Tuning a minibinder against the plasmid stabilization protein ParE

The target, ParE from Flavobacteriaceae: MDIKILVSKKAQSEIENAMEYYAEINPNLSFRFYSEITEAYKKLEINPNYQIKYKNYRAIPLQIFPFILFYVYEEKENLIKVLSCFHTSKNTTKYPK

The starting binder, an 83-residue minibinder: MDDDEDDDDFITVGSSDADSWQATRFFEILVRAAAKSPNPEEWIITVEKIFKQIAKRAKDPEFKEEFKKIFKKLLKRFLSSSQ

Here is the predicted structure of the unmutated complex.
């Protein structure tokens, strides 16, 4: 069963902003963030059924960074759409409604 | 309504072309950050080490060679603009 992952422009922009923030601190820290993002994609390919956080959105948290990837899983199409990369230390009012 | 599901606004992940694109975006970010660094030589050494780790993980030889070309081009642009 092959799962296809799509990442929205919004989510990609949020990921790149975080990469830039960490890169200005330490390029190794940015590389760890990049690695956790790619690891998260590999985890989703294996098991897309992470916890539902809000309506139909599911979430996979990063390990050492305060970010969560929010995604939807279109099971009939074996399709994952990553919709945002959300900073967990921020107020939950930025959480998708 | 949330109007954020447009097929033209998505990037595929997991293909070798998409992996190359993601790594390229990441290195563009690193090079831009290095341009702001007070010690760009130390940054370049670190960025090269990171490049080698990503290239070693890549199994596709076409990705590895394309990635080397992109890295060298970005590094040249950085060194030219940092002077």
């Amino acid at each position: 069963m092959d799962i296809k992952i799509l990442v929205s422009k919004k989510a990609q922009s949020e990921i790149e902003n975080a990469m830039e923030y960490y890169a200005e601190i330490n390029p190794n820290l940015s590389f760890r963030f990049y690695s956790e993002i790619t690891e998260a994609y590999k985890k989703l390919e294996i098991n897309p059924n992470y916890q539902i956080k809000y309506k139909n959105y599911r979430a996979i948290p990063l390990q050492i960074f305060p970010f969560i990837l929010f995604y939807v899983y279109e099971e009939k199409e074996n399709l994952i759409k990553v919709l945002s990369c959300f900073h967990t230390s921020k107020n939950t009012t930025k959480y998708p409604k | 309504m949330d109007d954020d599901e447009d097929d033209d606004d998505f990037i595929t992940v997991g293909s070798s072309d998409a992996d190359s694109w993601q790594a390229t975006r990441f290195f563009e970010i690193l090079v831009r950050a290095a341009a702001k660094s007070p010690n760009p030589e130390e940054w370049i050494i670190t960025v090269e080490k990171i490049f080698k780790q990503i290239a070693k993980r890549a199994k596709d030889p076409e990705f590895k060679e394309e990635f080397k070309k992109i890295f060298k081009k970005l590094l040249k642009r950085f060194l030219s603009s940092s002077q």

The site combined a strand edge of the target, around Ile5 to Val7, with a helical face that included Met19, Pro27, Phe31 and Tyr34. The binder laid a short strand along that edge and set two helices against the face. All structures here were computed, and every outcome is a prediction from the modelled interface, not a measurement. Each variant was built on, and compared with, the best design up to that point, which I'll call the working design.

1. Leucine in place of Phe26 left the predicted association with the target about the same. This position, in the binder's first helix, sat against the target's Met19, Ser30, Phe31 and Tyr34, and leucine reached all of them too. An aromatic ring was apparently not essential in this largely hydrophobic pocket. Phe26 stayed.

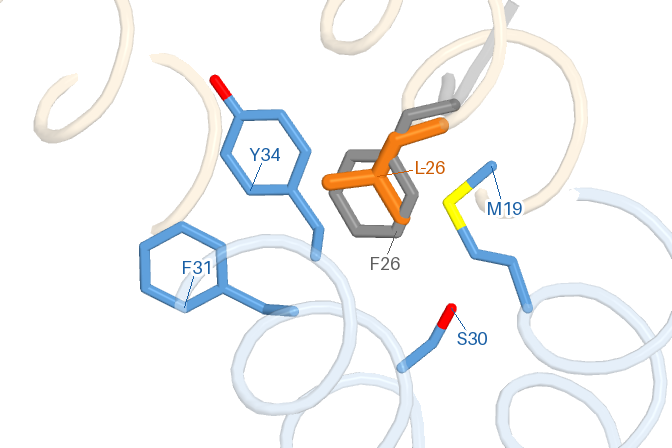
Leucine in place of Phe26 beside the target's Met19, Ser30, Phe31 and Tyr34, with the old side chain gray, the new one orange and target residues blue. In every panel, a dashed line is a polar contact in that particular model; the text counts only contacts that most of the models share.

2. With proline in place of Glu5, asparagine in place of Leu30 and tyrosine in place of Gln53, the binder was predicted to bind more loosely. Asn30, in the first helix, traded packing on the target's Pro27 for a hydrogen bond to its Ser30. Tyr53 kept the contact with the target's Phe31, and loop position 5 had hardly been involved. Lost hydrophobic packing may have been the cost, but the mutations could not be separated, and none was kept.

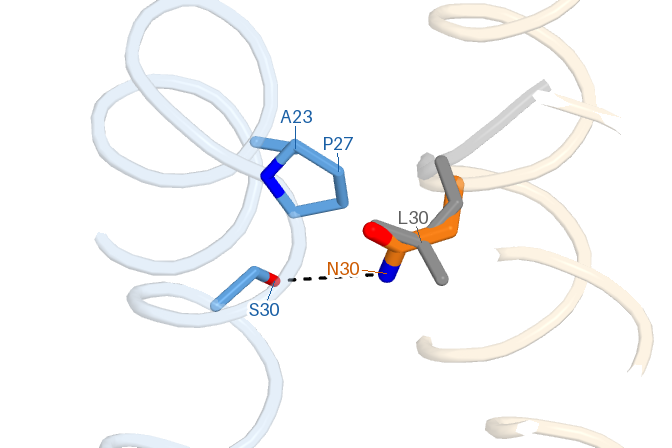
Asparagine in place of Leu30, near the target's Ala23, Pro27 and Ser30.

3. Calculations indicated that tyrosine in place of Gln22, valine in place of Phe26 and threonine in place of Leu30 strongly disfavored complex formation. No reliable bound arrangement emerged, so there were no new contacts to read. All three lay in the first helix, and the short, beta-branched valine and threonine may have both underfilled the interface and suited the helix poorly. The variant was dropped.

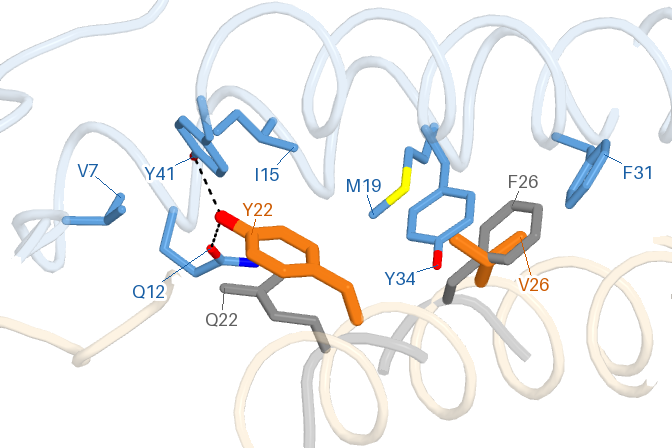
Valine in place of Phe26 and tyrosine in place of Gln22, with target residues including Gln12, Met19, Phe31 and Tyr34.

4. With proline in place of Ala18, arginine in place of Trp43 and glutamine in place of Thr46, predicted binding got better. Trp43, in the second helix, had rested on the target's Ala23 and Pro27. Arginine kept the Pro27 contact and hydrogen-bonded to the target's backbone at Ala23, Glu24 and Ile25, near a helix end where free carbonyls can welcome a positive donor. Gln46 touched Pro27 as threonine had, and Pro18, in a loop, only grazed the target's Tyr34. Credit could not be assigned to any one mutation, and all three entered the working design.

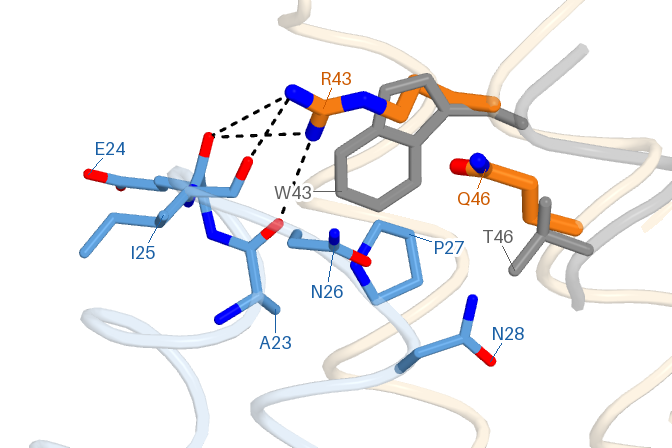
Arginine in place of Trp43 and glutamine in place of Thr46, by the target's stretch from Ala23 to Asn28.

5. In terms of predicted binding, glutamate in place of Asp9 was neither a gain nor a loss. This loop residue, just ahead of the binder's strand, lost its salt bridge and packing with the target's Lys9 but kept the backbone hydrogen bond to it. That suggested the side-chain contacts contributed little. Asp9 was retained.

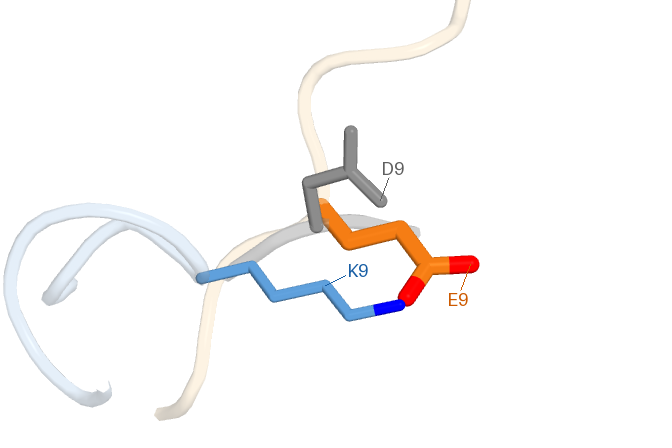
Glutamate in place of Asp9, next to the target's Lys9.

6. Glutamate in place of Gln53 likely favored complex formation. From the second helix, it still lay against the target's Phe31 and now also reached Asn28. Elsewhere the binder's Gln22 gained packing on the target's Tyr34 and Tyr41, and the binder's Ala23 made a backbone hydrogen bond to Tyr34, while Arg43 gave up much of its hold on the target. The benefit may have come from the first helix seating better, though the contacts did not show why a new charge would cause that. Glu53 was carried forward.

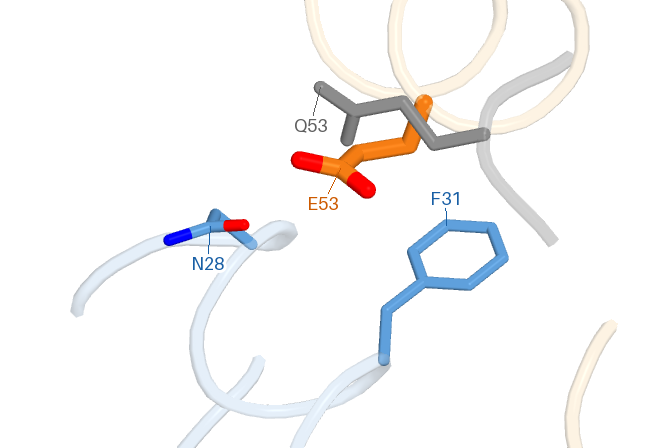
Glutamate in place of Gln53 near the target's Asn28 and Phe31, with the old binder laid onto the new pose.

7. Relative to the working design, asparagine in place of Asp7, glutamate in place of Ile11 and tryptophan in place of Phe26 greatly weakened the predicted association. Glu11, in the strand, kept its backbone pairing with the target's Val7 but lost the packing on Gln12. Trp26 held the same pocket and added a hydrogen bond to the target's Ser30, yet the binder's Phe27 and Leu30 came off the target's Phe31. Position 7 made no lasting contact either way. Crowding at 26 or the charge at 11 could have been responsible, and the set was discarded.

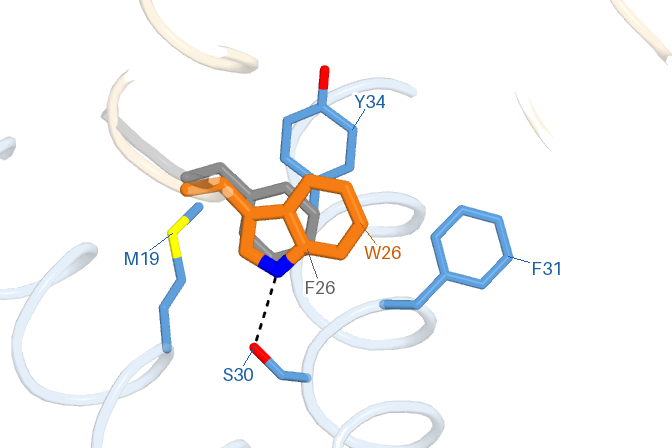
Tryptophan in place of Phe26, among the target's Met19, Ser30, Phe31 and Tyr34.

8. With leucine in place of Gln22, the binder was expected to hold the target more loosely. Glutamine had hydrogen-bonded to the target's Gln12 and Tyr41 while lying against Tyr34 and Tyr41. Leucine touched Met19 and Tyr34 but could make no such bonds, and the binder's Ala23 lost its backbone bond to Tyr34. This spot seemed to need a polar tip more than extra hydrophobic surface, so Gln22 remained.

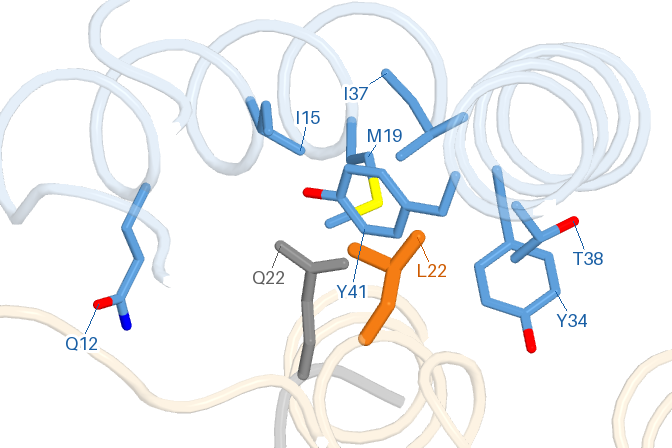
Leucine in place of Gln22, with target residues including Gln12, Met19, Tyr34 and Tyr41.

9. Calculations indicated that arginine in place of Asp19 strongly disfavored the complex. Neither side chain had a steady contact with the target, so direct contacts did not explain it. However, the binder's Gln22 and Ala23 lost their hold on the target's Tyr34. Aspartate just ahead of a helix often stabilizes its first turn, and it may have been doing that here. Asp19 stayed.

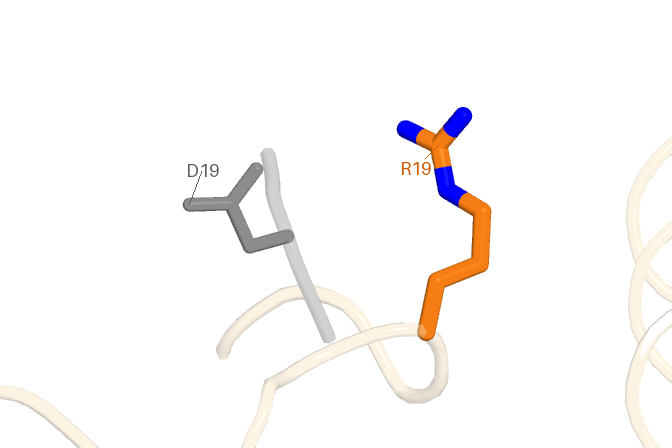
Arginine in place of Asp19, with the old binder laid onto the new pose and no target residue close enough to draw.

10. With arginine in place of Asp19, leucine in place of Phe26 and arginine in place of Lys36, predicted binding got much worse. This time Arg19 reached the target's Tyr34, Thr38 and Tyr41 and formed a salt bridge with Glu45, but the binder's Val13 lost its grip on the target's Ile5 and Val7. Leu26 kept the pocket contacts, and Arg36 paired with the target's Glu24 but no longer Glu20. Given variants 1 and 9, Arg19 was the likeliest cause despite its new contacts. Nothing was kept.

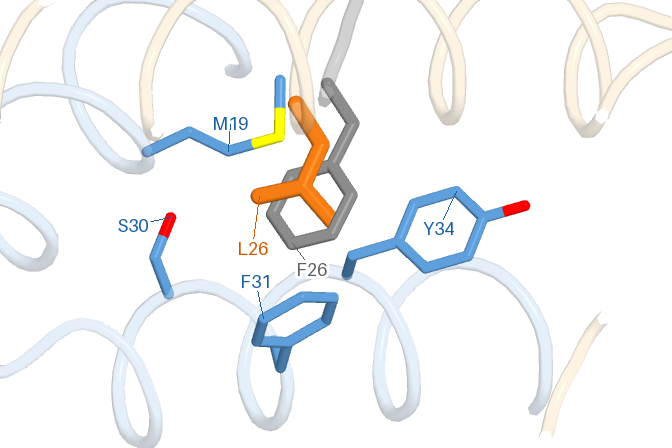
Leucine in place of Phe26, facing the target's Met19, Ser30, Phe31 and Tyr34.

11. Glutamate in place of Asp3, glutamate in place of Asp9 and valine in place of Ala33 came out level with the working design in predicted binding. Position 3 stayed clear of the target, and Glu9 kept the backbone bond to the target's Lys9. Val33, in the first helix, extended alanine's contact with the target's Ala23 to Glu20 and Glu24. Extra nonpolar bulk beside those acidic residues seemed to offer little, and the working design was unchanged.

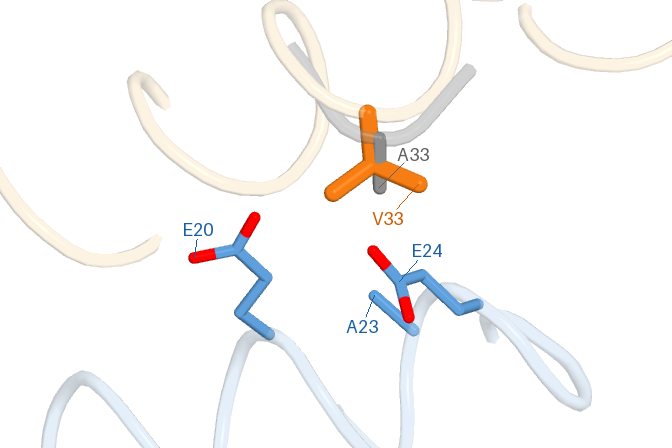
Valine in place of Ala33, against the target's Glu20, Ala23 and Glu24.

12. Tryptophan in place of Phe26, on its own, was predicted to disfavor complex formation heavily. It again kept the pocket contacts and hydrogen-bonded to the target's Ser30, while the binder's Gln22 and Ala23 lost packing on the target's Tyr34, and Phe27 lost it on Phe31. The larger ring probably wedged its neighbors away from the surface, which could also account for variant 7. Phe26 was retained.

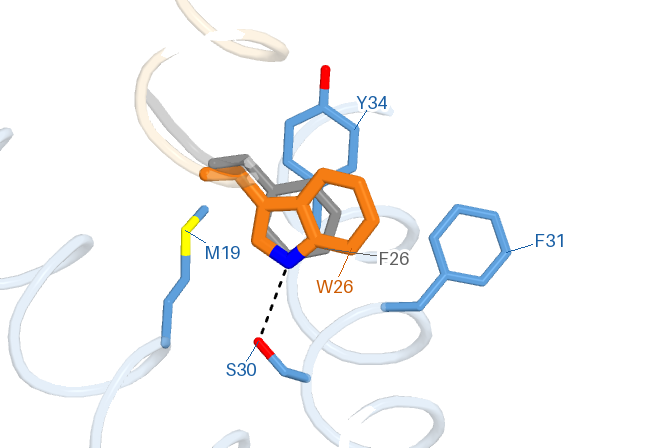
Tryptophan in place of Phe26, with the target's Met19, Ser30, Phe31 and Tyr34 around it.

13. Arginine in place of Ala23, leucine in place of Lys36 and aspartate in place of Ile54 sharply weakened the modelled association. The binder's Arg23 still touched the target's Tyr34 but lost the backbone hydrogen bond. Leu36 gave up the salt bridges to the target's Glu20 and Glu24, and Asp54, in the second helix, put a charge at the fringe of the target's aromatic patch. Any of these could have hurt, and all were dropped.

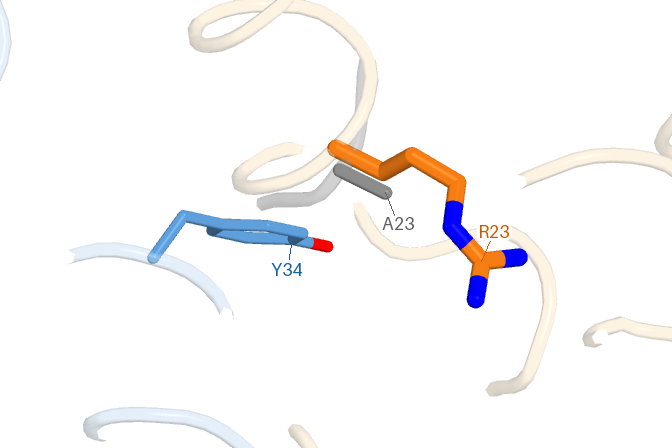
Arginine in place of the binder's Ala23, beside the target's Tyr34.

14. With methionine in place of Phe26, the binder was predicted to bind less tightly. Methionine met the target's Met19, Phe31 and Tyr34 but missed Ser30, and the binder's Gln22 lost its packing on Tyr34 and its bond to Tyr41. Since leucine had been tolerated, albeit on the starting design, the problem was probably the slim, flexible shape and not the missing ring. Phe26 stayed again.

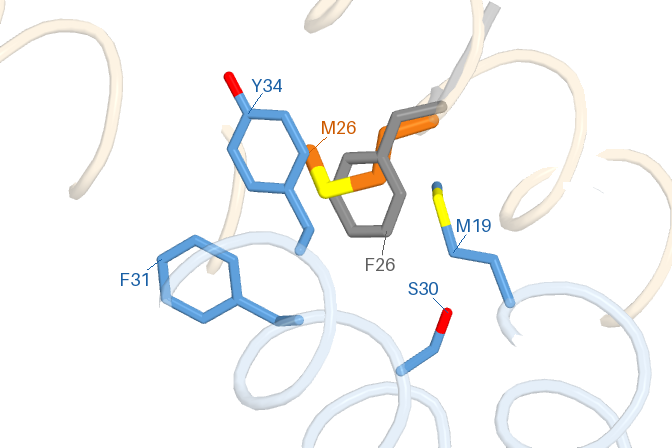
Methionine in place of Phe26, near the target's Met19, Ser30, Phe31 and Tyr34.

15. Calculations indicated that aspartate in place of Glu5, alanine in place of Phe10 and histidine in place of Arg25 worked strongly against the complex. Phe10, in the binder's strand, had covered the target's Leu6, Val7, Ser8, Lys81 and Leu83, whereas alanine reached only Leu6. His25 had a hydrogen bond to the target's Glu16 where arginine had made a salt bridge, and position 5 remained out of contact. The uncovered strand surface looked like the main cost, though it was not tested alone. The variant was set aside.

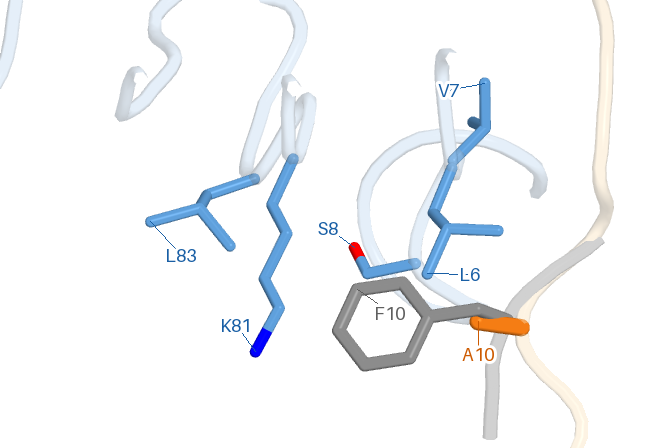
Alanine in place of Phe10, over the target's Leu6, Val7, Ser8, Lys81 and Leu83.

16. With phenylalanine in place of Glu5, leucine in place of Ile11 and glutamate in place of Val13, predicted binding got worse. The binder shifted: positions 11 and 13 lost their backbone bonds to the target's Val7 and Ile5, and the binder's Gly14 paired with Ile5 instead. Phe5 found no partner. Valine had nestled against the target's Ile5, Val7 and Tyr41, a poor home for a charge, so Glu13 may have driven the slip, perhaps helped by losing the strand-friendly isoleucine. These mutations were not kept.

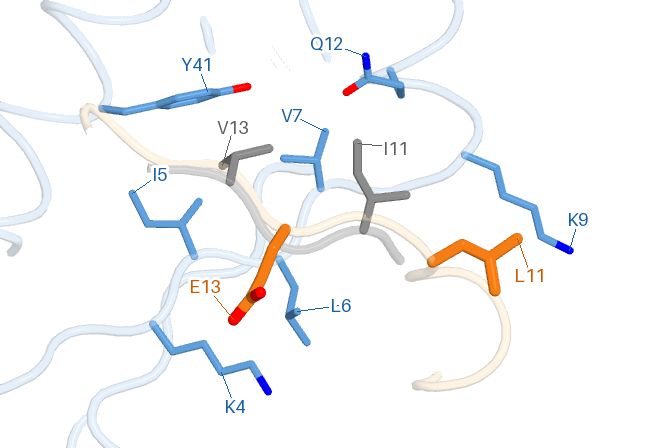
Glutamate in place of Val13 and leucine in place of Ile11, with target residues including Ile5, Val7, Gln12 and Tyr41.

The best design overall was variant 6, carrying Pro18, Arg43, Gln46 and Glu53. It was predicted to bind far better than the start, with a confidently modelled interface.

Its sequence: MDDDEDDDDFITVGSSDPDSWQATRFFEILVRAAAKSPNPEERIIQVEKIFKEIAKRAKDPEFKEEFKKIFKKLLKRFLSSSQ

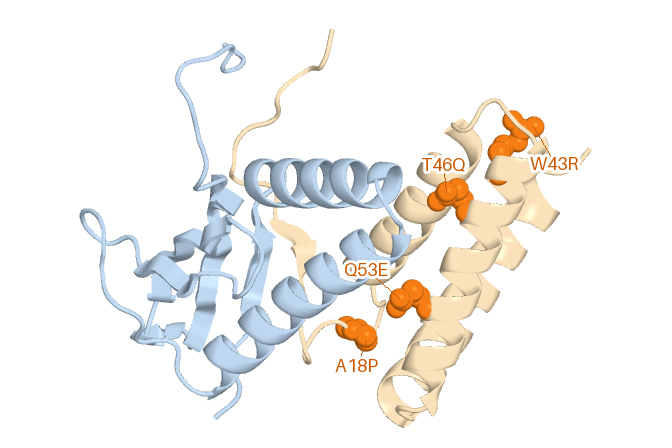
The whole final complex, with the target pale blue, the binder pale orange and the side chains that differ from the start as orange spheres.

For this target, the predictions favored a binder strand paired with the target's Ile5 and Val7, with a large hydrophobic side chain at binder position 10 and beta-branched ones at 11 and 13, although these were only tested in combinations. In the first helix, they favored a hydrogen-bonding glutamine at 22 and phenylalanine at 26, where leucine also served on the starting design. Grouped mutations gave weaker support for a small residue at 23, leucine at 30, and positive charges at 25 and 36 facing the target's glutamates. Aspartate was favored at 19, as was glutamate at 53 and the trio of Pro18, Arg43 and Gln46. The changes to avoid were tryptophan or methionine at 26, leucine at 22, arginine at 19 and, more tentatively, acidic residues at 11 or 13. A new hydrogen bond or salt bridge did not pay in these models when the binder lost its seating on the target's strand edge or on Phe31 and Tyr34.